The target was a carrier domain-containing protein from Marinilabiliales bacterium.

Target sequence: MELLINDFISKIENEFDDVAPGSVKPETKFRDHFDWTSVNALVLFSMINVEYNVTLSAEDLHKSVTVEDLFNIIVSKTNNG

Starting antibody Fv, numbered sequentially along each chain: VH: QVQLVQSGAEVKKPGSSVKVSCKASGGTSNKYIISWVRQAPGQGLEWMGWIAAFIDLTNYAQKFQGRVIITADESSNTAYMELNSLKSEDTAVYYCAKLNLGIDPGPDSGPVFILDIWGQGTMVTVSS VL: DIVLTQTPLSLPVSLGDQASISCRSSQSLVNSKGITVLHWYLQKPGQSPKLLIYKVSNRYSGVPDRFSGSGSGTDFTLKISRVEAEDLGVYFCSQTLRRPQTTFGAGTKLELK

Backbone model:
Amino acid sequence: MELLINDFISKIENEFDDVAPGSVKPETKFRDHFDWTSVNALVLFSMINVEYNVTLSAEDLHKSVTVEDLFNIIVSKTNNG
Amino acid sequence: QVQLVQSGAEVKKPGSSVKVSCKASGGTSNKYIISWVRQAPGQGLEWMGWIAAFIDLTNYAQKFQGRVIITADESSNTAYMELNSLKSEDTAVYYCAKLNLGIDPGPDSGPVFILDIWGQGTMVTVSS
Amino acid sequence: DIVLTQTPLSLPVSLGDQASISCRSSQSLVNSKGITVLHWYLQKPGQSPKLLIYKVSNRYSGVPDRFSGSGSGTDFTLKISRVEAEDLGVYFCSQTLRRPQTTFGAGTKLELK
Repeated sequence: MELLINDFISKIENEFDDVAPGSVKPETKFRDHFDWTSVNALVLFSMINVEYNVTLSAEDLHKSVTVEDLFNIIVSKTNNG
Repeated sequence: QVQLVQSGAEVKKPGSSVKVSCKASGGTSNKYIISWVRQAPGQGLEWMGWIAAFIDLTNYAQKFQGRVIITADESSNTAYMELNSLKSEDTAVYYCAKLNLGIDPGPDSGPVFILDIWGQGTMVTVSS
Repeated sequence: DIVLTQTPLSLPVSLGDQASISCRSSQSLVNSKGITVLHWYLQKPGQSPKLLIYKVSNRYSGVPDRFSGSGSGTDFTLKISRVEAEDLGVYFCSQTLRRPQTTFGAGTKLELK
């Protein structure tokens, strides 16, 4: 199934009530844009797990800066499965 | 398949600390999110906090902030809950439980955070 | 804070009876995605709690179809169409709206008359 970054962005905007629709771009730095707490980090991890069947590692999350970085990891792990 | 096995019962004096262990075994993954829930005698269930050690995240219920420390040893698939400054009101059975994020995976399902697998419980008695 | 109020607190039954347990929430449990995050657990005597029903009406793996959940918004019901001895214990409703925080109702003890 083809993965689209705009679908991923939409899922992020829908998952976080305090994120305005249209405010997220591929280059958005998610730690700056979201209130980056352990709760919100787990929510982001969990949404990716549920919606894409992908389990991020600590290294994946640590090395990612932008929304596009996360999306590229999702694509990579989905294509390997 | 995955099973959570907890350490044995403990008797403690007020002012001391207890550390309960929870070992995950029998699963195909070592990436577990472990939640801690307690049950005082004759009372309901009270959530304490969780750990996702594999992504270096923890969170505590506000009631226990400052008294509870939840840790894990990934090499042994064991989570720990330490409760400090024990009072008689802390007498309870302490459970660990596995957090299931997507019990119905699929489009637009979203994470739901359900506790699907529970340990057997650890009785902690605080008495003077 | 979200408060879950279960009624009754004790429900004496005979084997074969229908049983109905209520859980009422102080706030709507519908999340921003339209999913209602109300769940039910059964704790049999001397055992840990076990997941019974999730998202109002979905039976967990291995749960018999005599168990059914219903409700919306703030008012929820767990029904057992024909009580068996293995169904005795304490039923807890639970919510996960303020994720990952979980709160529980006080429980309903299903017991023999």

All structures and outcomes here were computed, not measured.

## Mutant 1

Heavy P111→D was expected to lower affinity relative to the starting design, which remained the reference. The proline in CDR-H3 had rested against target S46. Aspartate lost that contact and placed a negative charge near target E15, suggesting repulsion.

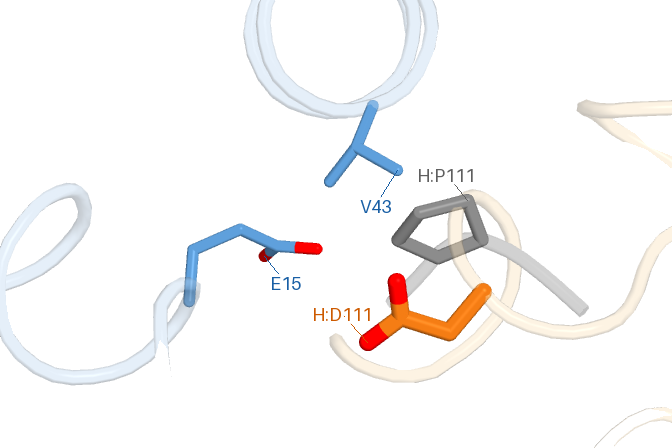
Heavy P111→D near target E15 and V43, with the old binder overlaid on the new pose (old side chain gray, new orange, target residues blue). Dashes in these pictures mark polar contacts in a single prediction; a bond that most other predictions lack is treated as absent in the text.

## Mutant 2

Heavy L99→K/G110→S was predicted to reduce affinity sharply and was dropped. Heavy L99 had only grazed target L42, and the heavy G110 backbone had hydrogen-bonded to target E51. The mutant could not be placed reliably, leaving the cause unresolved.

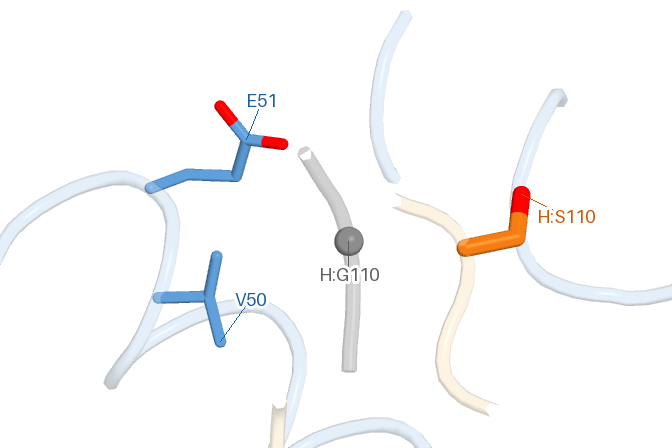
Heavy G110→S with target V50 and E51.

## Mutant 3

With heavy I55→W, the modelled interface bound far better, and this mutant became the reference. The CDR-H2 isoleucine had contacted target F45, S57 and A58. Tryptophan lay against target L42, F45, T55 and L61 and hydrogen-bonded to the L56 backbone. Its large ring probably covered this mostly hydrophobic patch more fully, outweighing a lost backbone hydrogen bond between heavy F54 and target A58.

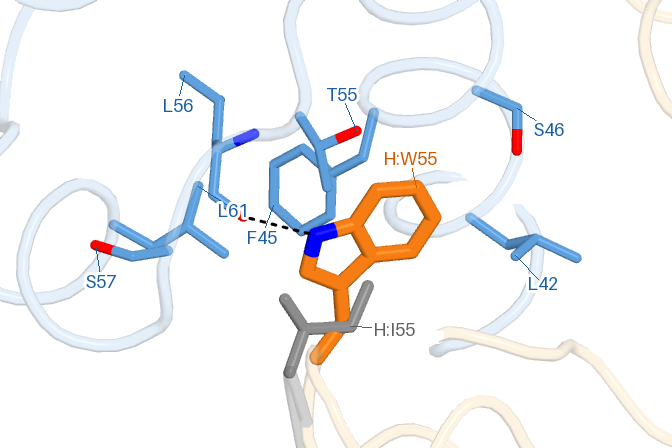
Heavy I55→W with target L42, F45, T55, L56 and L61.

## Mutant 4

Heavy K31→N/T58→K left predicted binding about the same and was not retained. Asparagine loosened the contact with target T55. Heavy position 58 still hydrogen-bonded to target S38 through its backbone, which may explain why the side chain could change.

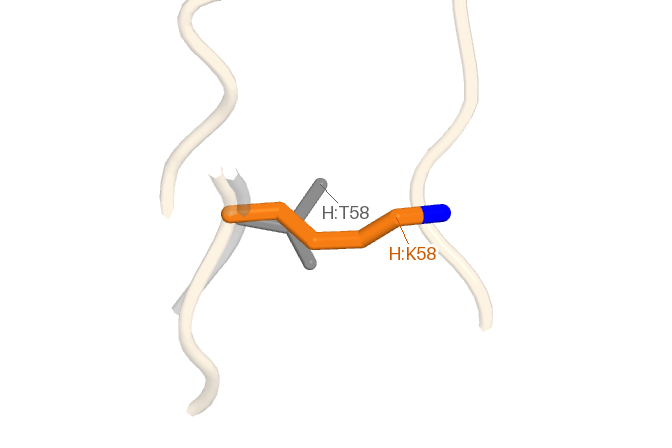
Heavy T58→K, with no target residue close enough to draw.

## Mutant 5

On this prediction, heavy W55→L made binding weaker, so tryptophan stayed. Of tryptophan's partners, leucine kept only target F45. It apparently lacked the reach to span the patch, and its side chain could not donate a hydrogen bond.

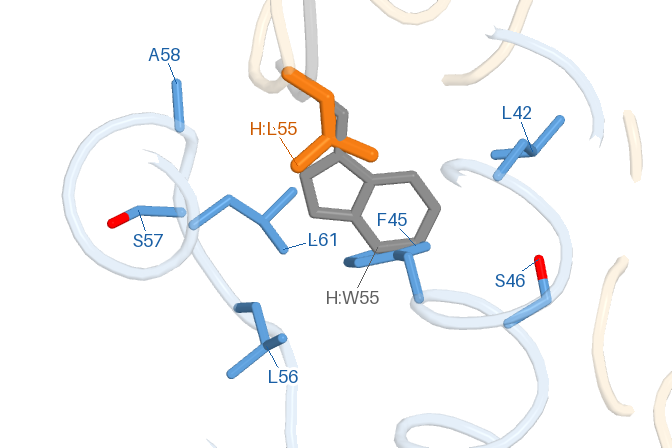
Heavy W55→L with target L42, F45, L56 and L61.

## Mutant 6

According to the prediction, heavy F54→M/W55→I/S109→R bound worse than the reference. Methionine met target F45 and A58 in place of T55. Isoleucine kept target L42, F45 and L61 but lost T55 and the L56 hydrogen bond, while heavy position 109 lost its backbone hydrogen bond to target E51. Removing tryptophan plausibly contributed.

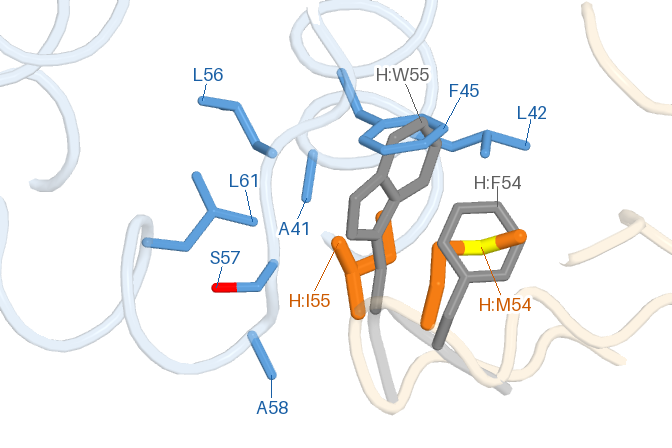
Heavy F54→M/W55→I with target L42, F45, A58 and L61.

## Mutant 7

Heavy S29→D/W55→L/P111→L was expected to lower affinity and was set aside. Heavy position 29 made no lasting contact in either form. Heavy L111 added target V43 and V50 to proline's E15, S46 and M47, but heavy L55 held only target F45 and L61. Given mutant 5, losing tryptophan was the likeliest cause.

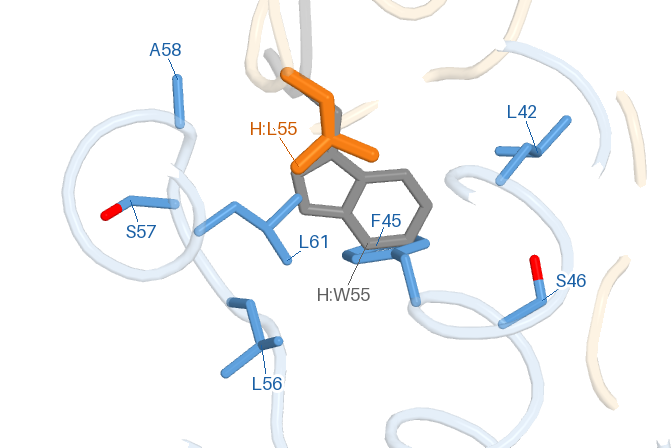
Heavy W55→L with target L42, F45, L56 and L61.

## Mutant 8

Compared with the reference, heavy L57→D was predicted to reduce affinity greatly. The CDR-H2 leucine had lain along a target helix, against S38, A41, L42 and F45. No dependable binding arrangement emerged with aspartate, probably because burying a charge on this largely nonpolar face is costly.

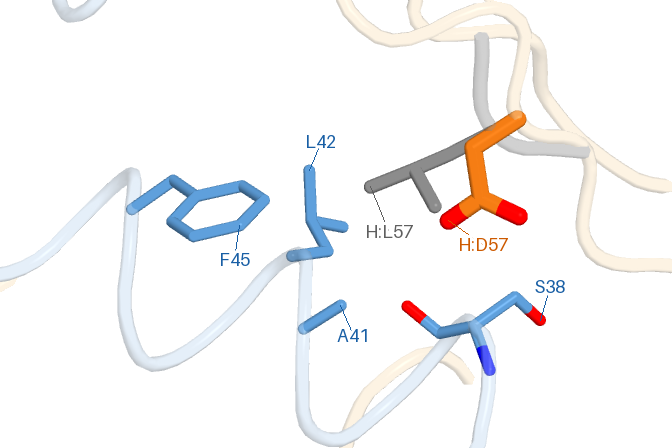
Heavy L57→D overlaid on the earlier design's pose, with target S38, A41, L42 and F45.

## Mutant 9

For heavy L57→M/heavy F113→L/light R99→I, the modelled interface bound far worse. Methionine lost target L42, and leucine gave up phenylalanine's close fit against target L42, V43 and S46. Isoleucine could not reproduce arginine's salt bridge and hydrogen bond to target E15. Any of these losses could have contributed.

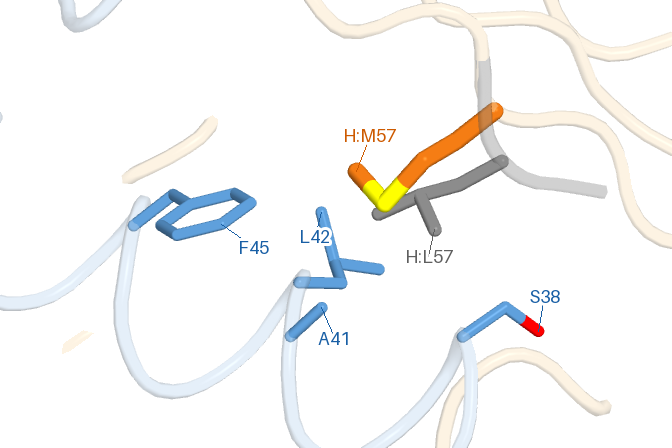
Heavy L57→M with target S38, A41, L42 and F45.

## Mutant 10

Heavy D56→E/L101→V/P111→L rendered the binder more potent in the prediction, and all three edits entered the reference. The longer glutamate reached target A58 and hydrogen-bonded to H62, where aspartate had made no stable contact. Valine kept target S46, and heavy L111 again added target V43 and V50. Together, the gains apparently outweighed the loss of CDR-H3's salt bridge to target K11 and backbone hydrogen bonds to target E51.

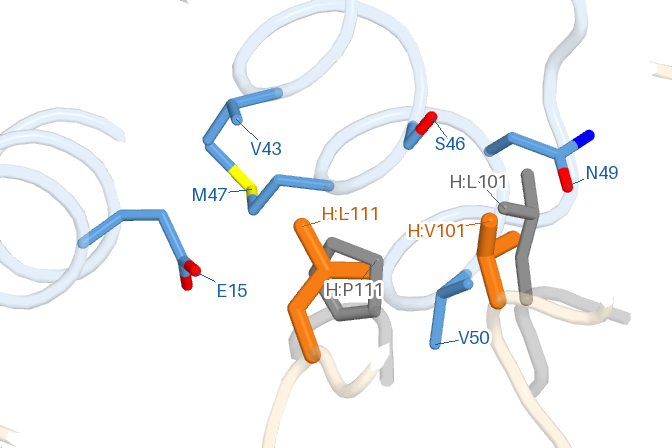
Heavy L101→V/P111→L with target E15, V43, S46, M47 and V50.

## Mutant 11

On this prediction, heavy L57→T/light S32→D/light P100→I made binding much weaker, with no reliable pose. Threonine may have covered the target helix less well than leucine, and aspartate may have repelled target D17, serine's hydrogen-bond partner. Light P100 had contacted target V39 and L42. The three effects could not be separated.

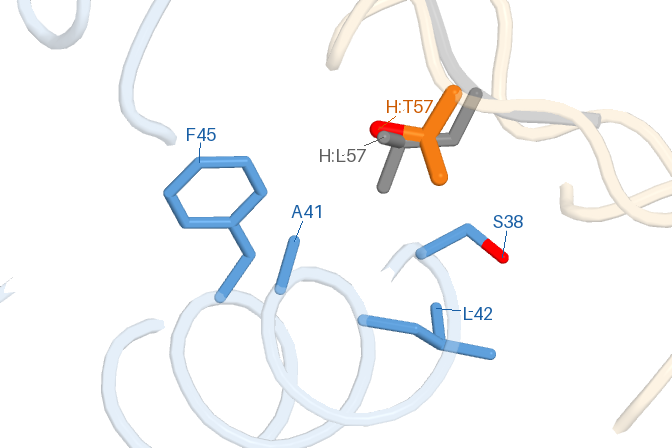
Heavy L57→T with target S38, A41, L42 and F45.

## Mutant 12

According to the prediction, heavy V101→Y/light T102→P bound better than the reference and replaced it. Tyrosine extended valine's contact with target S46 to N49 and V50 and hydrogen-bonded to N49. Light position 102 made no persistent contact before or after, although proline could have helped indirectly by shaping CDR-L3.

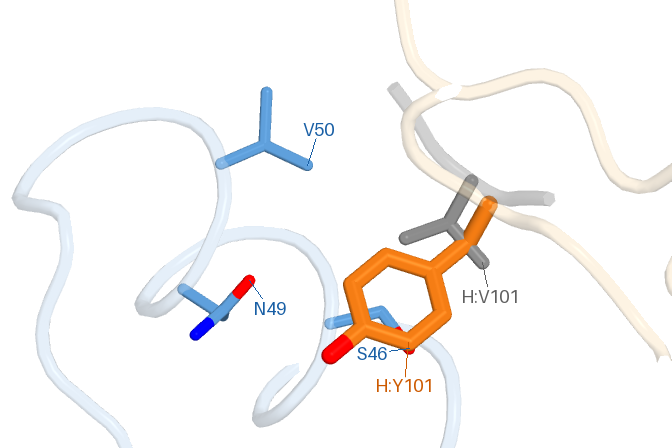
Heavy V101→Y with target S46, N49 and V50.

## Mutant 13

Heavy L57→I/N59→F/P107→R was expected to lower affinity and was not kept. Isoleucine lost target S38 and F45, suggesting that shape mattered as well as hydrophobicity. Phenylalanine traded a hydrogen bond to target S38 for packing against S38 and V39, and arginine lost proline's marginal contact with target E51. No edit was tested alone.

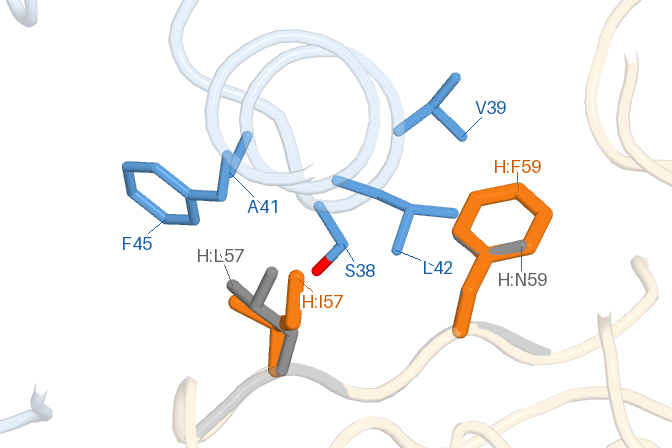
Heavy L57→I/N59→F with target S38, V39, A41, L42 and F45.

## Mutant 14

Heavy Y101→F/L111→M was predicted to roughly preserve affinity, and the reference stood. Phenylalanine kept tyrosine's packing without the hydrogen bond to target N49. Methionine kept leucine's partners, also touched target V50, and hydrogen-bonded through its backbone to target E15. Both sites appeared to tolerate similar hydrophobic residues.

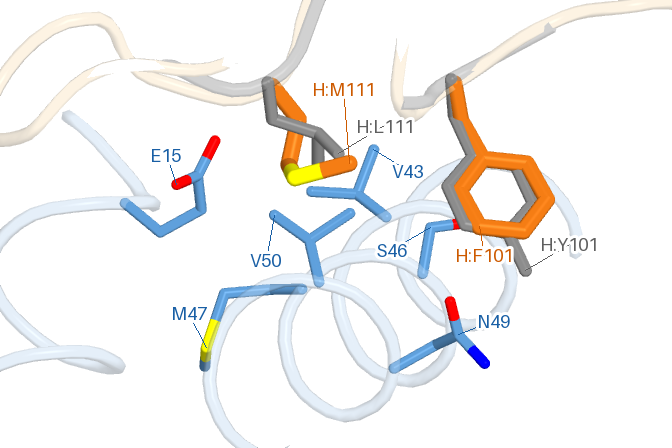
Heavy Y101→F/L111→M with target E15, S46, M47, N49 and V50.

## Mutant 15

For heavy L57→I/heavy Y101→K/light S32→N, predicted binding was far worse. The original residues had engaged, respectively, the target helix around L42, the patch around target V50, and target D17. The mutant's placement was too uncertain to show which change mattered.

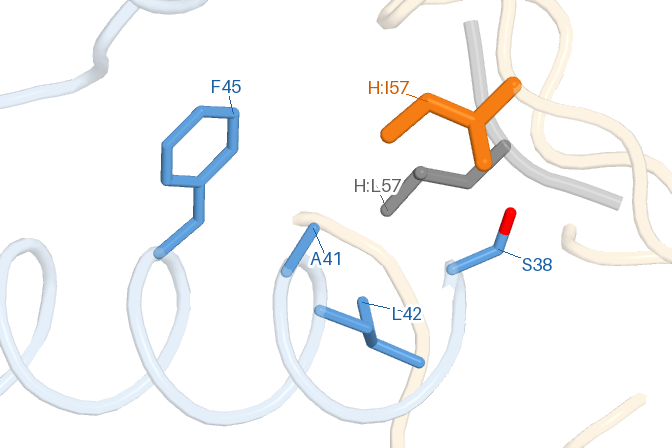
Heavy L57→I with target S38, A41, L42 and F45.

## Mutant 16

Heavy F113→T rendered the binder less potent in the prediction, so phenylalanine stayed. Its ring had covered target L42, V43 and S46, whereas threonine made no sustained contact and was probably too short to reach them.

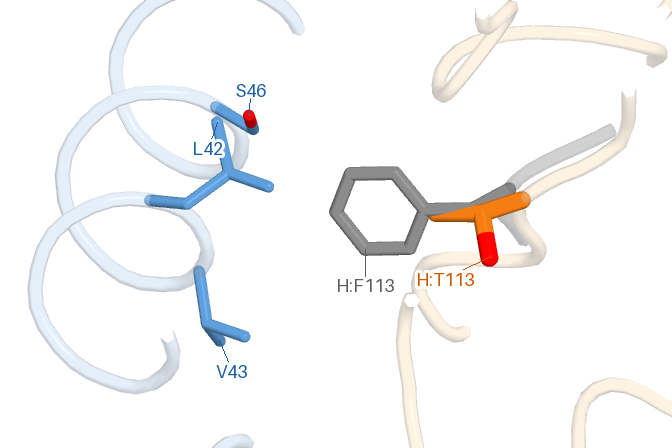
Heavy F113→T with target L42, V43 and S46.

## Mutant 17

On this prediction, heavy Y101→P made little difference to binding, and tyrosine was retained. Proline still met target S46 and V50 but lost N49. Together with mutant 14, this suggested that neither the hydrogen bond nor the aromatic ring was essential.

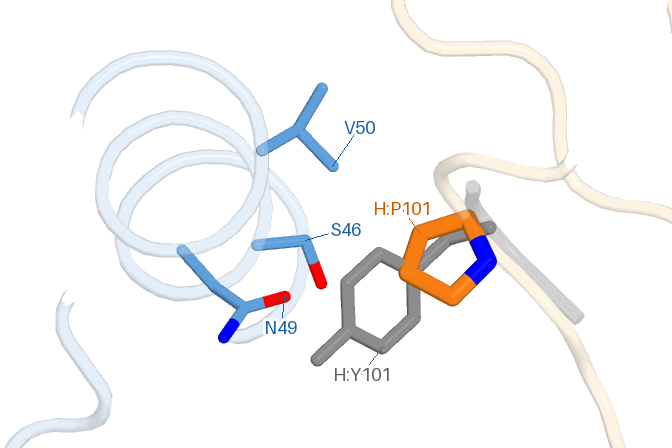
Heavy Y101→P with target S46, N49 and V50.

## Final design and target preferences

Mutant 12 was the best design and was predicted to bind far better than the start. It carried heavy I55→W/D56→E/L101→Y/P111→L and light T102→P.

Final sequence: VH: QVQLVQSGAEVKKPGSSVKVSCKASGGTSNKYIISWVRQAPGQGLEWMGWIAAFWELTNYAQKFQGRVIITADESSNTAYMELNSLKSEDTAVYYCAKLNYGIDPGPDSGLVFILDIWGQGTMVTVSS VL: DIVLTQTPLSLPVSLGDQASISCRSSQSLVNSKGITVLHWYLQKPGQSPKLLIYKVSNRYSGVPDRFSGSGSGTDFTLKISRVEAEDLGVYFCSQTLRRPQPTFGAGTKLELK

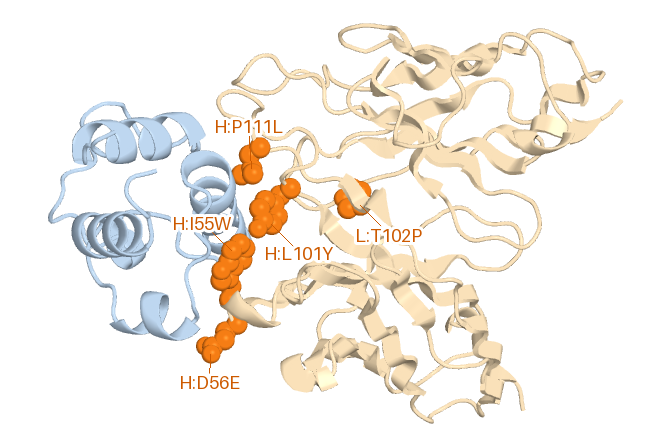
The final complex, with the target pale blue, the binder pale orange and side chains that differ from the start as orange spheres.

The predictions favored hydrophobic coverage of the target's helical surface from S38 to V50. Single edits gave the clearest support to tryptophan at heavy 55, spanning target L42, F45 and L61 and bonding to the L56 backbone, leucine at heavy 57, and phenylalanine at heavy 113. Requirements were looser at heavy 101, where tyrosine, phenylalanine and proline all reached target S46 and V50, and at heavy 111, where leucine or methionine served. The favored design also paired heavy E56 with target H62, light K33 and R99 with target E15, and light S32 with target D17, although none of these polar contacts was tested alone.

The predictions disfavored smaller side chains at heavy 55 and 113, and aspartate at heavy 57 or beside target E15 at heavy 111. Every mutant that replaced heavy L57 was predicted to bind worse, though only aspartate was tested there in isolation.